The target is a globin from Thioalkalivibrio versutus.

Target sequence: MTPPNVESSYRRCCADASFLARFRLALRAADGQVSGIFDPLSARQQEVMLDASIRAALDFSSGDPQGASRVSEMIHVHGRQGRVPVPPALYPVWLESLIQAVRETDPHWSDALERRWRAQLMPAVDMFVELYLSA

Starting minibinder sequence: MNIDELSDEELVALIREVIEAVRRGGEAVPAGLWLLYQIRKRAREAGRPISDEVDNALKSLKTALLESMRRRNERDDDDDDAA

The predicted pose of the binder on its target:
């Protein structure tokens, strides 16, 4: 029996057509600053950007060279001096909204799986927040 | 790259090499971010504080990373004006 892992969970969630919409709606409902950032974008564009953010965080923590490149690009765009700055206070909101969407869509959800998701997302979150605050 | 077996002196040398690469061009920024993460992970897992020598090198790495990002943002602002 293979232990639950985040990559398999992500694939199961993505097989559910509602996953990214649930994430988007939860995120926008949780914080008004998010709405201001996303209002110029279509719902599809918002979901594409959110999916890219999940991929970047998961790949970074796994040591994938593409993950470090993706996080670097996100810091460039969304850092303090970036074109579309995202204040660090929004990253806990991003995290909790994503976890809620996973809980609602992954039929294999468990407390252990949730802890693994959080552990794999935090390295990228921590890096972004630190470099934003130090900029 | 696996840093777990490097001595503090070897780690400082690696950090300095990455700093120089980041200063030469932004393509090394991902390697710098990864190295910063890995050194902190190693210290946390070992339950020991980072030595002063490594810590000073990490501060220099963070400074180099921030300066590289600032330079890139300045270039992107110029490109946006042209577009």
């Amino acid at each position: 029996m293979t232990p639950p892992n985040v990559e398999s969970s992500y694939r199961r969630c993505c097989a559910d057509a509602s996953f990214l919409a649930r994430f988007r709606l939860a995120l926008r409902a949780a914080d008004g600053q998010v709405s201001g950032i996303f209002d110029p974008l279509s719902a599809r564009q918002q979901e594409v950007m959110l999916d890219a953010s999940i991929r970047a965080a998961l790949d970074f923590s796994s040591g994938d060279p593409q993950g470090a490149s993706r996080v670097s690009e996100m810091i460039h765009v969304h850092g303090r001096q970036g074109r579309v700055p995202v204040p660090p206070a929004l990253y806990p909101v991003w995290l909790e909204s994503l976890i809620q969407a996973v809980r609602e869509t992954d039929p294999h959800w468990s407390d252990a799986l949730e802890r693994r998701w959080r552990a794999q997302l935090m390295p990228a979150v921590d890096m972004f927040v630190e470099l934003y605050l130090s900029a | 790259m696996n840093i777990d077996e490097l001595s503090d002196e070897e780690l400082v040398a690696l950090i300095r090499e990455v700093i120089e690469a980041v200063r030469r061009g932004g393509e090394a920024v991902p390697a710098g971010l990864w190295l910063l993460y890995q050194i902190r992970k190693r210290a946390r897992e070992a339950g020991r504080p980072i030595s002063d020598e490594v810590d000073n090198a990490l501060k220099s790495l963070k400074t180099a990373l921030l300066e590289s990002m600032r330079r890139r943002n300045e270039r992107d602002d110029d490109d946006d004006d042209a577009a």

All structures and effects on binding described here are computed predictions, not measurements.

The first step makes the binder substitutions L33R/L36V/D76Q/D80A. In helix 2, Leu33 rests against target Ser72, Ile75 and Met127, and Leu36 shares that methionine. In helix 3, Asp76 hydrogen-bonds to target His76, while Asp80 has no lasting partner. The variant is predicted to bind far more loosely than the starting design, which remains the incumbent, or best design so far. It cannot be placed reliably on the target. Burying a charge at position 33 is a plausible cause, though the substitutions are not tested separately.

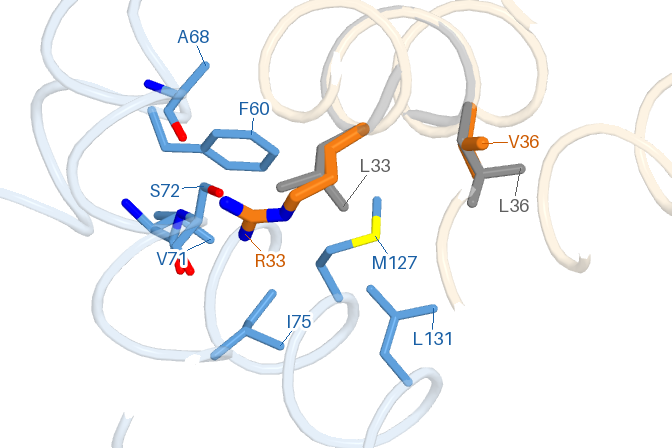
L33R/L36V overlaid on the earlier pose near target Ser72, Ile75 and Met127, with old side chains gray, new ones orange and target residues blue. Each close-up shows one of several predicted models, with close polar atoms joined by dashes; the discussion ignores those that don't recur across predictions.

N73R replaces a helix 3 asparagine that hydrogen-bonds to target His76 and to the backbone of target Gln81, against which it also lies. It yields a binder predicted to be about equivalent to the incumbent, and is not kept. Arg73 bonds to the backbone of target Ile75 and His76 and leans on target His76 and Gln81, while binder Lys41 gains contact with target Pro123. One set of polar contacts apparently replaces another of similar worth.

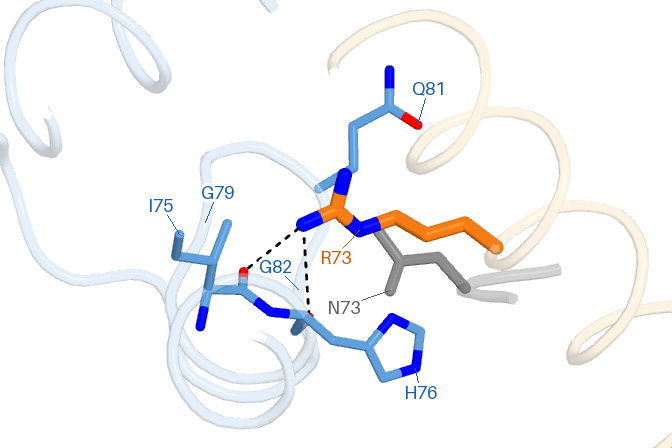
N73R beside target Ile75, His76 and Gln81.

P30M/W34V alters helix 2, where Pro30 sits against target Ala68 and Ser69, and Trp34 grazes target Phe60 and Gly63. The pair sharply lowers predicted affinity, and no dependable binding mode emerges. Proline's compact, rigid ring may suit this close approach, or the tryptophan may matter more than its light contact suggests.

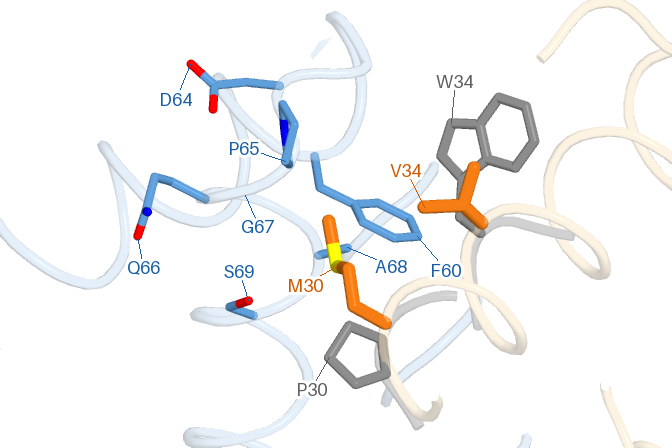
P30M/W34V overlaid on the earlier pose near target Phe60, Ala68 and Ser69.

L33S/W34Y/K62V/N73Y changes both contacting helices. Leu33, Trp34 and Asn73 have the partners already described, and Lys62 in helix 3 forms a salt bridge with target Glu130, touches target Leu131 and hydrogen-bonds to target Ser134. The result is modelled as a far looser binder, with no settled position. Serine offers little of leucine's nonpolar surface and valine cannot form a salt bridge, so both may contribute.

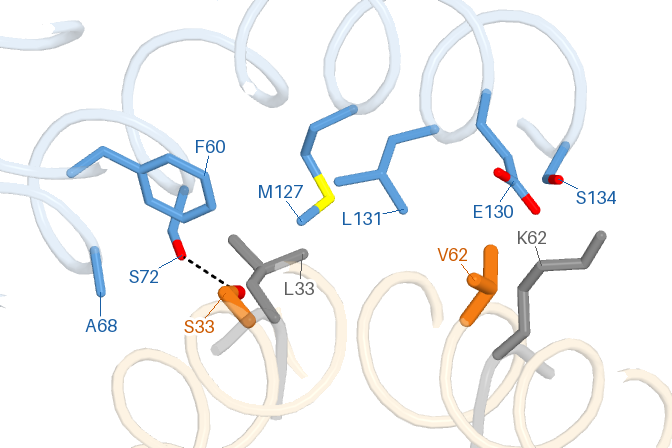
L33S/K62V with target Ser72, Met127, Glu130 and Ser134.

R72L replaces a helix 3 arginine that pairs with target Glu73 and lies against target His76. It yields a binder predicted to be looser than the incumbent. Leu72 keeps the histidine contact but loses the salt bridge, which suggests that the charge is useful beyond the packing that the side chain supplies.

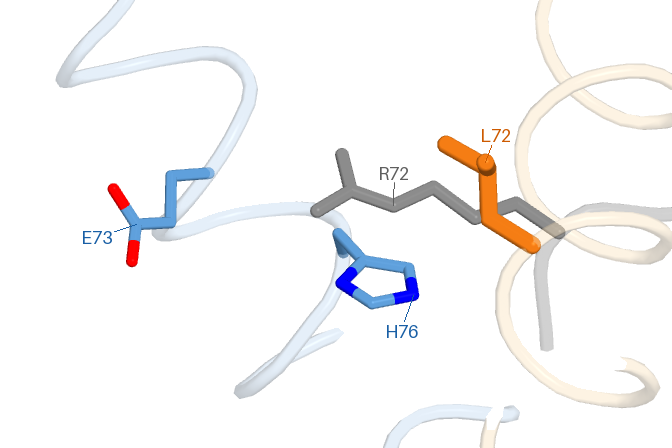
R72L beside target Glu73 and His76.

Next comes L36T/Y37I/M69R/D76L. In helix 2, Leu36 meets target Met127 and Tyr37 meets target Phe60 and Pro123. In helix 3, Met69 touches target Ile75 and Asp76 bonds to target His76. The set greatly lowers computed affinity and leaves the binder's placement uncertain. A charge facing nonpolar isoleucine and a lost hydrogen bond are both reasonable suspects.

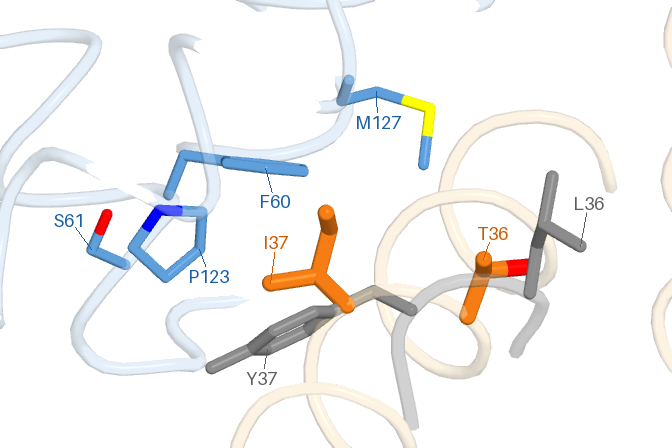
L36T/Y37I with target Phe60, Pro123 and Met127.

R72Y/N73V changes adjacent helix 3 residues that between them engage target Glu73, His76 and Gln81. The resulting binder is expected to be far looser than the incumbent, and no convincing complex forms in the model. Tyrosine lacks arginine's charge and valine has no hydrogen-bonding side chain, so this polar patch probably loses partners.

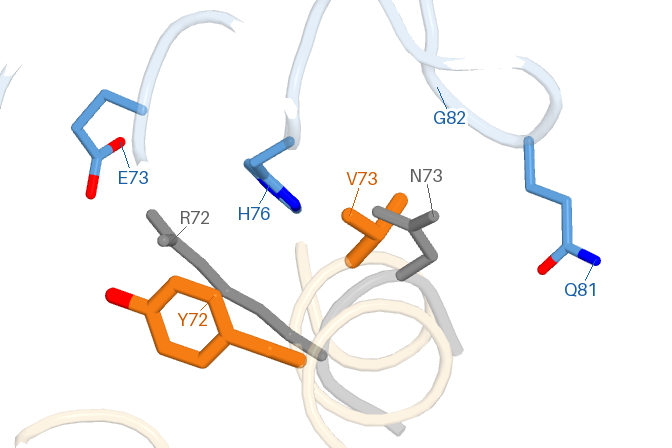
R72Y/N73V overlaid on the earlier pose near target Glu73, His76 and Gln81.

Y37F/R40M removes the hydroxyl from Tyr37, which lies on target Phe60 and Pro123, and replaces Arg40, the helix 2 salt-bridge partner of target Glu130. The pair yields a looser binder in the prediction. Phe37 keeps the ring's contacts and adds target Ser61 and Ala124, Met40 settles against target Asp126 and Met127, and binder Leu33 loses that methionine. The added packing seemingly fails to repay the lost interactions.

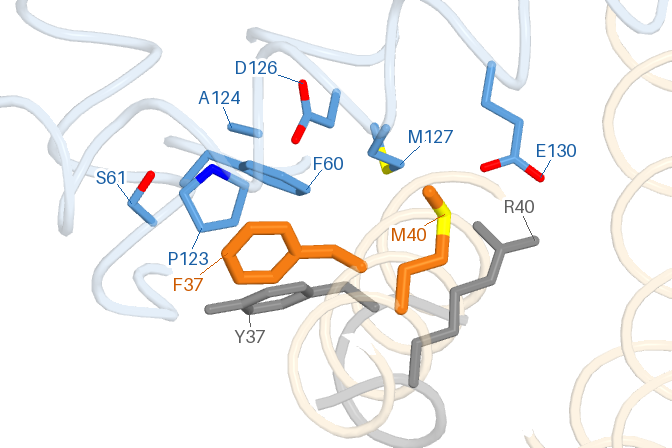
Y37F/R40M among target Phe60, Pro123, Asp126, Met127 and Glu130.

Y37V puts a small, branched side chain in place of the same tyrosine over target Phe60 and Pro123. It raises predicted affinity, and the variant becomes the incumbent. Val37 keeps both contacts and also reaches target Met127, from which binder Leu36 largely withdraws. A side chain smaller than tyrosine may let helix 2 seat more comfortably.

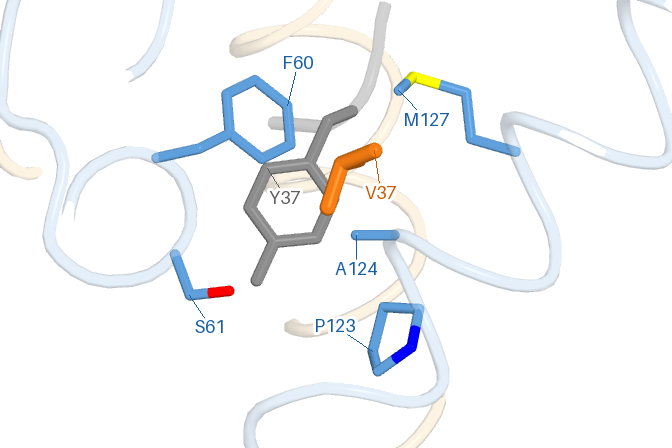
Y37V beside target Phe60, Pro123 and Met127.

With Val37 carried forward, the next step is P30Y/K62R. Pro30 now touches target Ala68, Ser69 and Ser72, and Lys62 engages target Glu130 and Ser134. The variant is predicted to be a far looser binder, and its position is unresolved. Because arginine preserves the charge, crowding by Tyr30 is the more obvious explanation, but the pair does not isolate it.

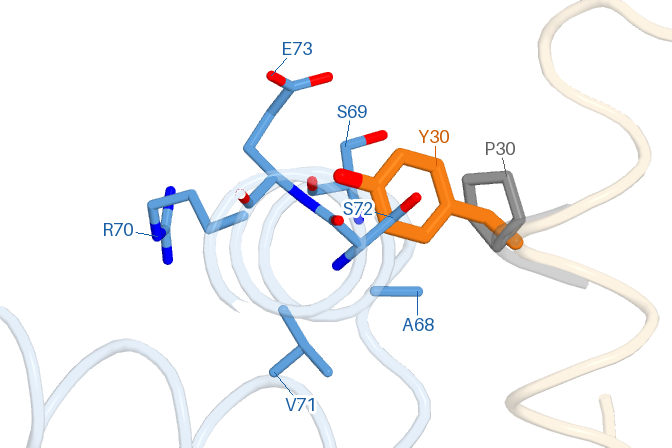
P30Y overlaid on the earlier pose near target Ala68, Ser69 and Ser72.

L33H/R44N/K62L/R72V replaces Leu33, nestled among target Phe60, Ser72, Ile75 and Met127, along with Arg44 in helix 2 and Lys62 and Arg72 in helix 3. These basic residues pair with target Asp126, Glu130 and Glu73, respectively. The set yields a far weaker binder in the model, without a trustworthy placement. This is consistent with removing salt bridges while making a nonpolar contact more polar.

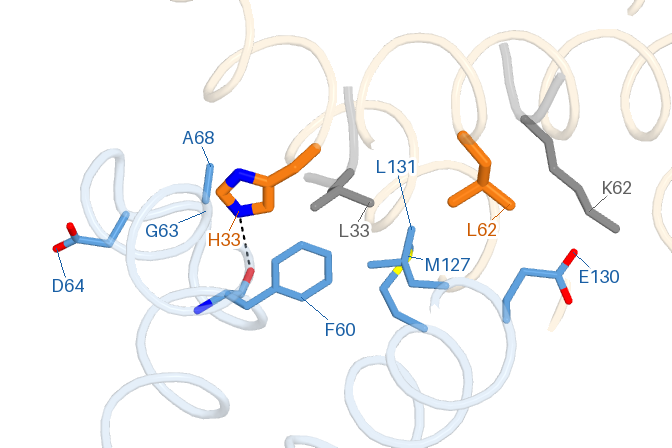
L33H/K62L with target Phe60, Met127 and Glu130.

R72E/D76E alters two binder residues that hydrogen-bond to target His76, with Arg72 also bridging to target Glu73. It lowers expected affinity steeply. No reliable structure shows the new contacts, but Glu72 would set a negative charge opposite another, making repulsion a likely factor.

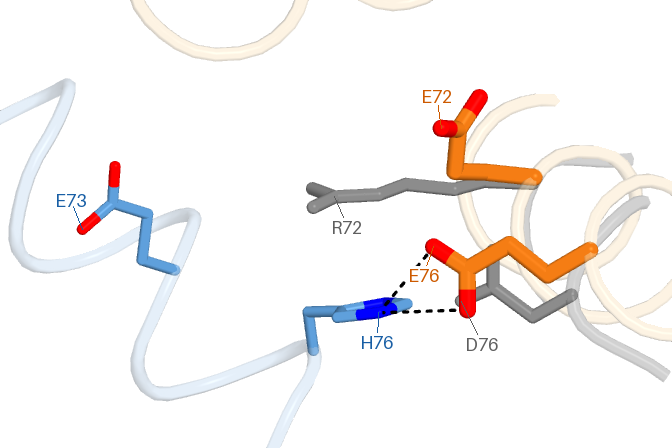
R72E/D76E beside target Glu73 and His76.

W34L/R40H acts on Trp34, now resting on target Phe60 and Gly63, and on Arg40, still paired with target Glu130. The resulting binder is computed to be far looser than the incumbent. Leu34 keeps the tryptophan's partners and adds target Ala68, whereas His40 finds no stable partner. Binder Leu36 takes over target Met127 from Val37, and binder Lys62 loses its bond to target Ser134. Histidine is short and mostly neutral, so the missing salt bridge is a likely cost, as with Met40 earlier.

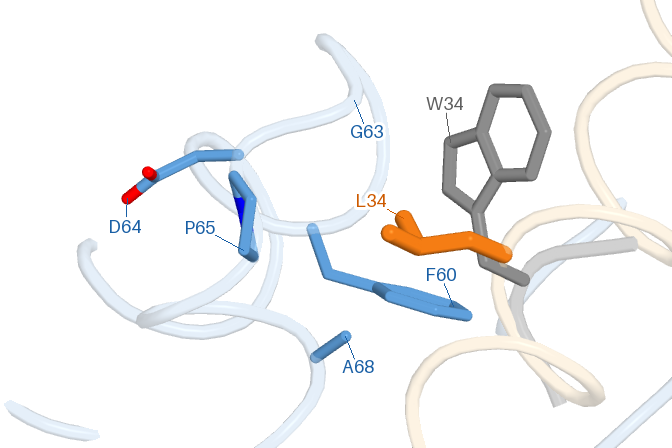
W34L beside target Phe60, Gly63 and Ala68.

W34V/D76T shrinks the same tryptophan and replaces the aspartate bonded to target His76. It yields a binder predicted to be far looser, with no well-defined position. Valine may be too short to cover the surface around target Gly63, and threonine may be a poorer partner for the histidine.

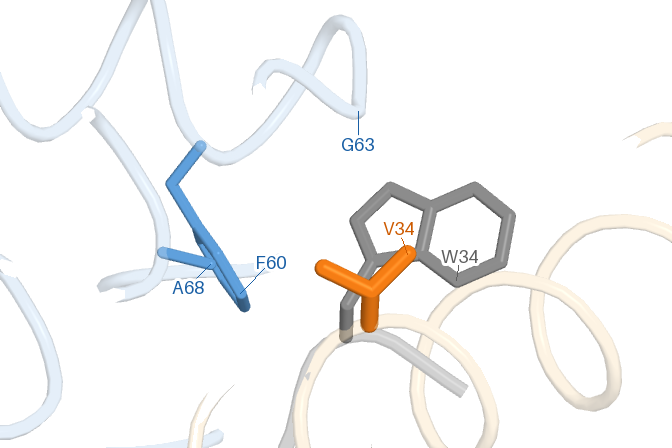
W34V beside target Phe60, Gly63 and Ala68.

K41F replaces a helix 2 lysine that lies along target Pro123. It lowers modelled affinity. Phe41 only brushes target Ala119 and Pro123, so the rigid ring may follow this surface less well than a flexible chain does. Added hydrophobicity is of little use unless the side chain can pack.

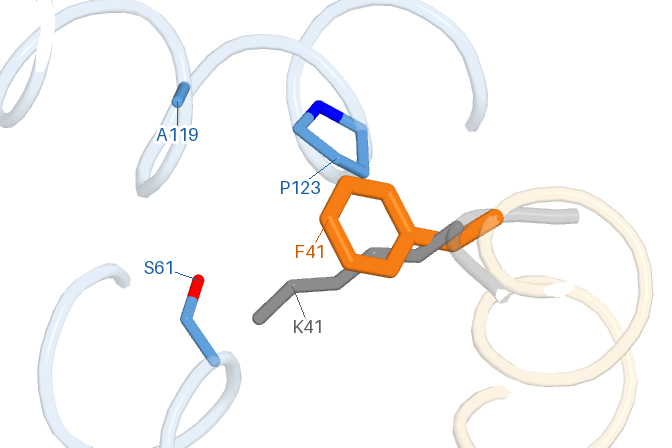
K41F near target Ala119 and Pro123.

L36Y/R44A enlarges Leu36, now only in glancing contact with target Met127, and removes the arginine paired with target Asp126. The result is a far looser binder by prediction, and it cannot be positioned with confidence. Tyrosine may crowd the interface while alanine gives up a salt bridge, and their shares are unknown.

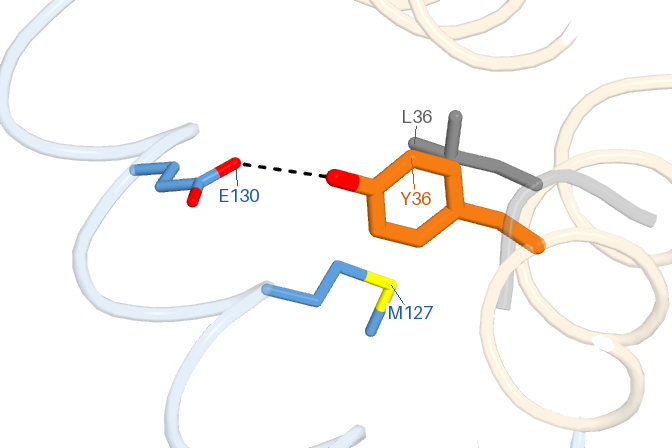
L36Y near target Met127 and Glu130.

V37H/N73S replaces Val37, against target Phe60, Pro123 and Met127, and Asn73, bonded to target His76. It yields a binder predicted to be tighter, which becomes the incumbent. His37 fits against target Phe60, Ser61 and Pro123 and hydrogen-bonds to the backbone of the first two, while Ser73 makes only faint contacts. Binder Trp34 gains a backbone bond to target Gly63, binder Leu36 regains target Met127, and binder Leu33 trades target Ile75 for Val71. Binder Lys62 loses its packing against target Glu130 and its bond to target Ser134. The new backbone bonds plausibly outweigh the losses, although neither substitution is tested alone.

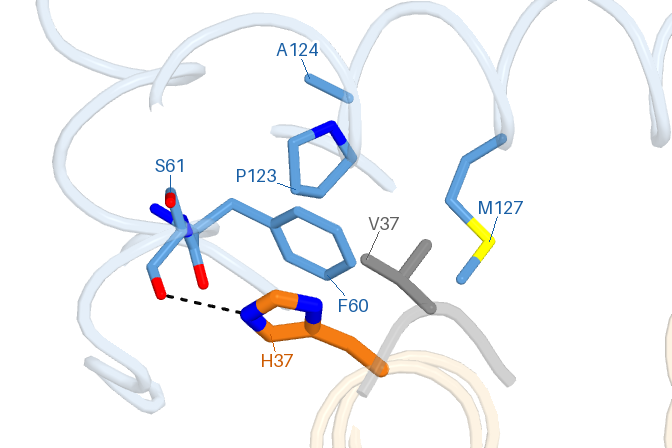
V37H beside target Phe60, Ser61 and Pro123.

H37G/R40K/K41S/M69E removes that histidine side chain and changes Arg40, paired with target Glu130; Lys41, skimming target Ser61; and Met69, against target Ile75, Leu131 and Ala135. It lowers predicted affinity by a wide margin. The binder shifts: Gly37 makes little contact, Glu69 turns to target His76, and Trp34 loses its backbone bond. Lys40 preserves the salt bridge and Ser41 touches target Pro123, so the lost histidine contacts and the charge introduced at a nonpolar patch seem the likelier causes.

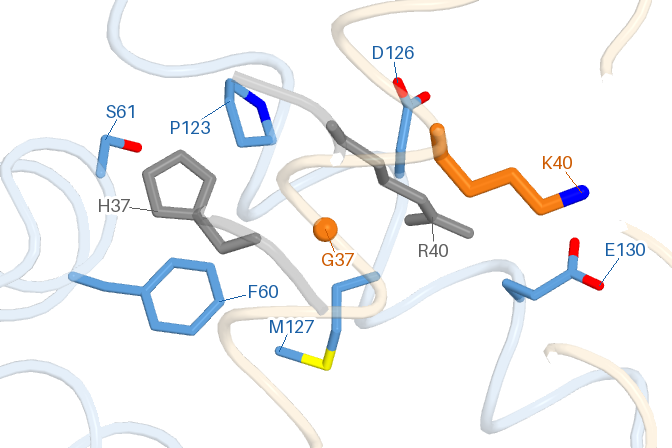
H37G/R40K with target Phe60, Ser61, Pro123 and Glu130.

E5A/L36M/Q38M/D55A changes Leu36, on target Met127, and its helix 2 neighbor Gln38, which just reaches target Gly63. Glu5 in a binder loop and Asp55 in helix 3 have no persistent target contact. The resulting binder is predicted to be tighter than the incumbent and replaces it. Met36 retains target Met127, Met38 closes onto target Gly63, and neither alanine engages the target. Binder Trp34 adds target Pro65, and binder Lys62 again lies against target Glu130. Flexible methionines may improve the fit, though an indirect contribution from removing two negative charges cannot be excluded.

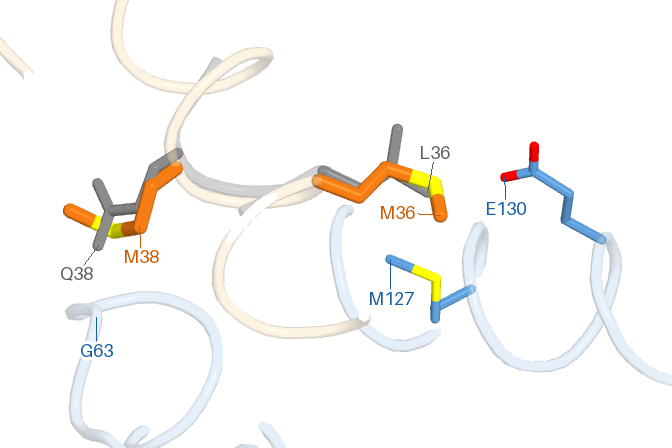
L36M/Q38M with target Gly63 and Met127.

The best design overall carries E5A/L36M/Y37H/Q38M/D55A/N73S. It is predicted to bind far more tightly than the starting design, with a confidently modelled interface.

Final sequence: MNIDALSDEELVALIREVIEAVRRGGEAVPAGLWLMHMIRKRAREAGRPISDEVANALKSLKTALLESMRRRSERDDDDDDAA

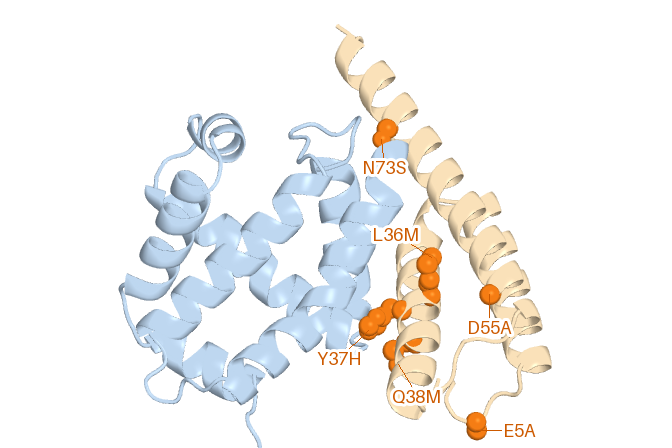
The whole final complex, with the target pale blue, the binder pale orange and side chains that differ from the start shown as orange spheres.

The predictions favor a binder that combines nonpolar packing with well-placed charges. Binder Leu33 and Met36 cover target Met127, while binder Leu66 and Met69 together cover target Ile75, Leu131, Ser134 and Ala135. Compact Pro30 sits against target Ser69. At binder position 37, valine is preferred to tyrosine, and histidine, introduced with Ser73, does better still, bonding to the backbone of target Phe60 and Ser61. Nearby, binder Trp34 and Met38 cover target Gly63, with the tryptophan also bonding to its backbone.

The favored charges are positive at binder positions 40 and 62, facing target Glu130, and at 72, facing target Glu73. Of these, only Arg72 is supported by a single substitution. Short polar side chains complete the interface, with binder Asp76 bonding to target His76 and binder Ser73 to the backbone of target Ala135.

The changes to avoid, inferred mostly from combined substitutions, are removing or reversing those positive charges, putting polar or charged residues at binder positions 33 and 69, shrinking Trp34, reducing position 37 to glycine, and placing aromatic rings at 30, 36 or 41.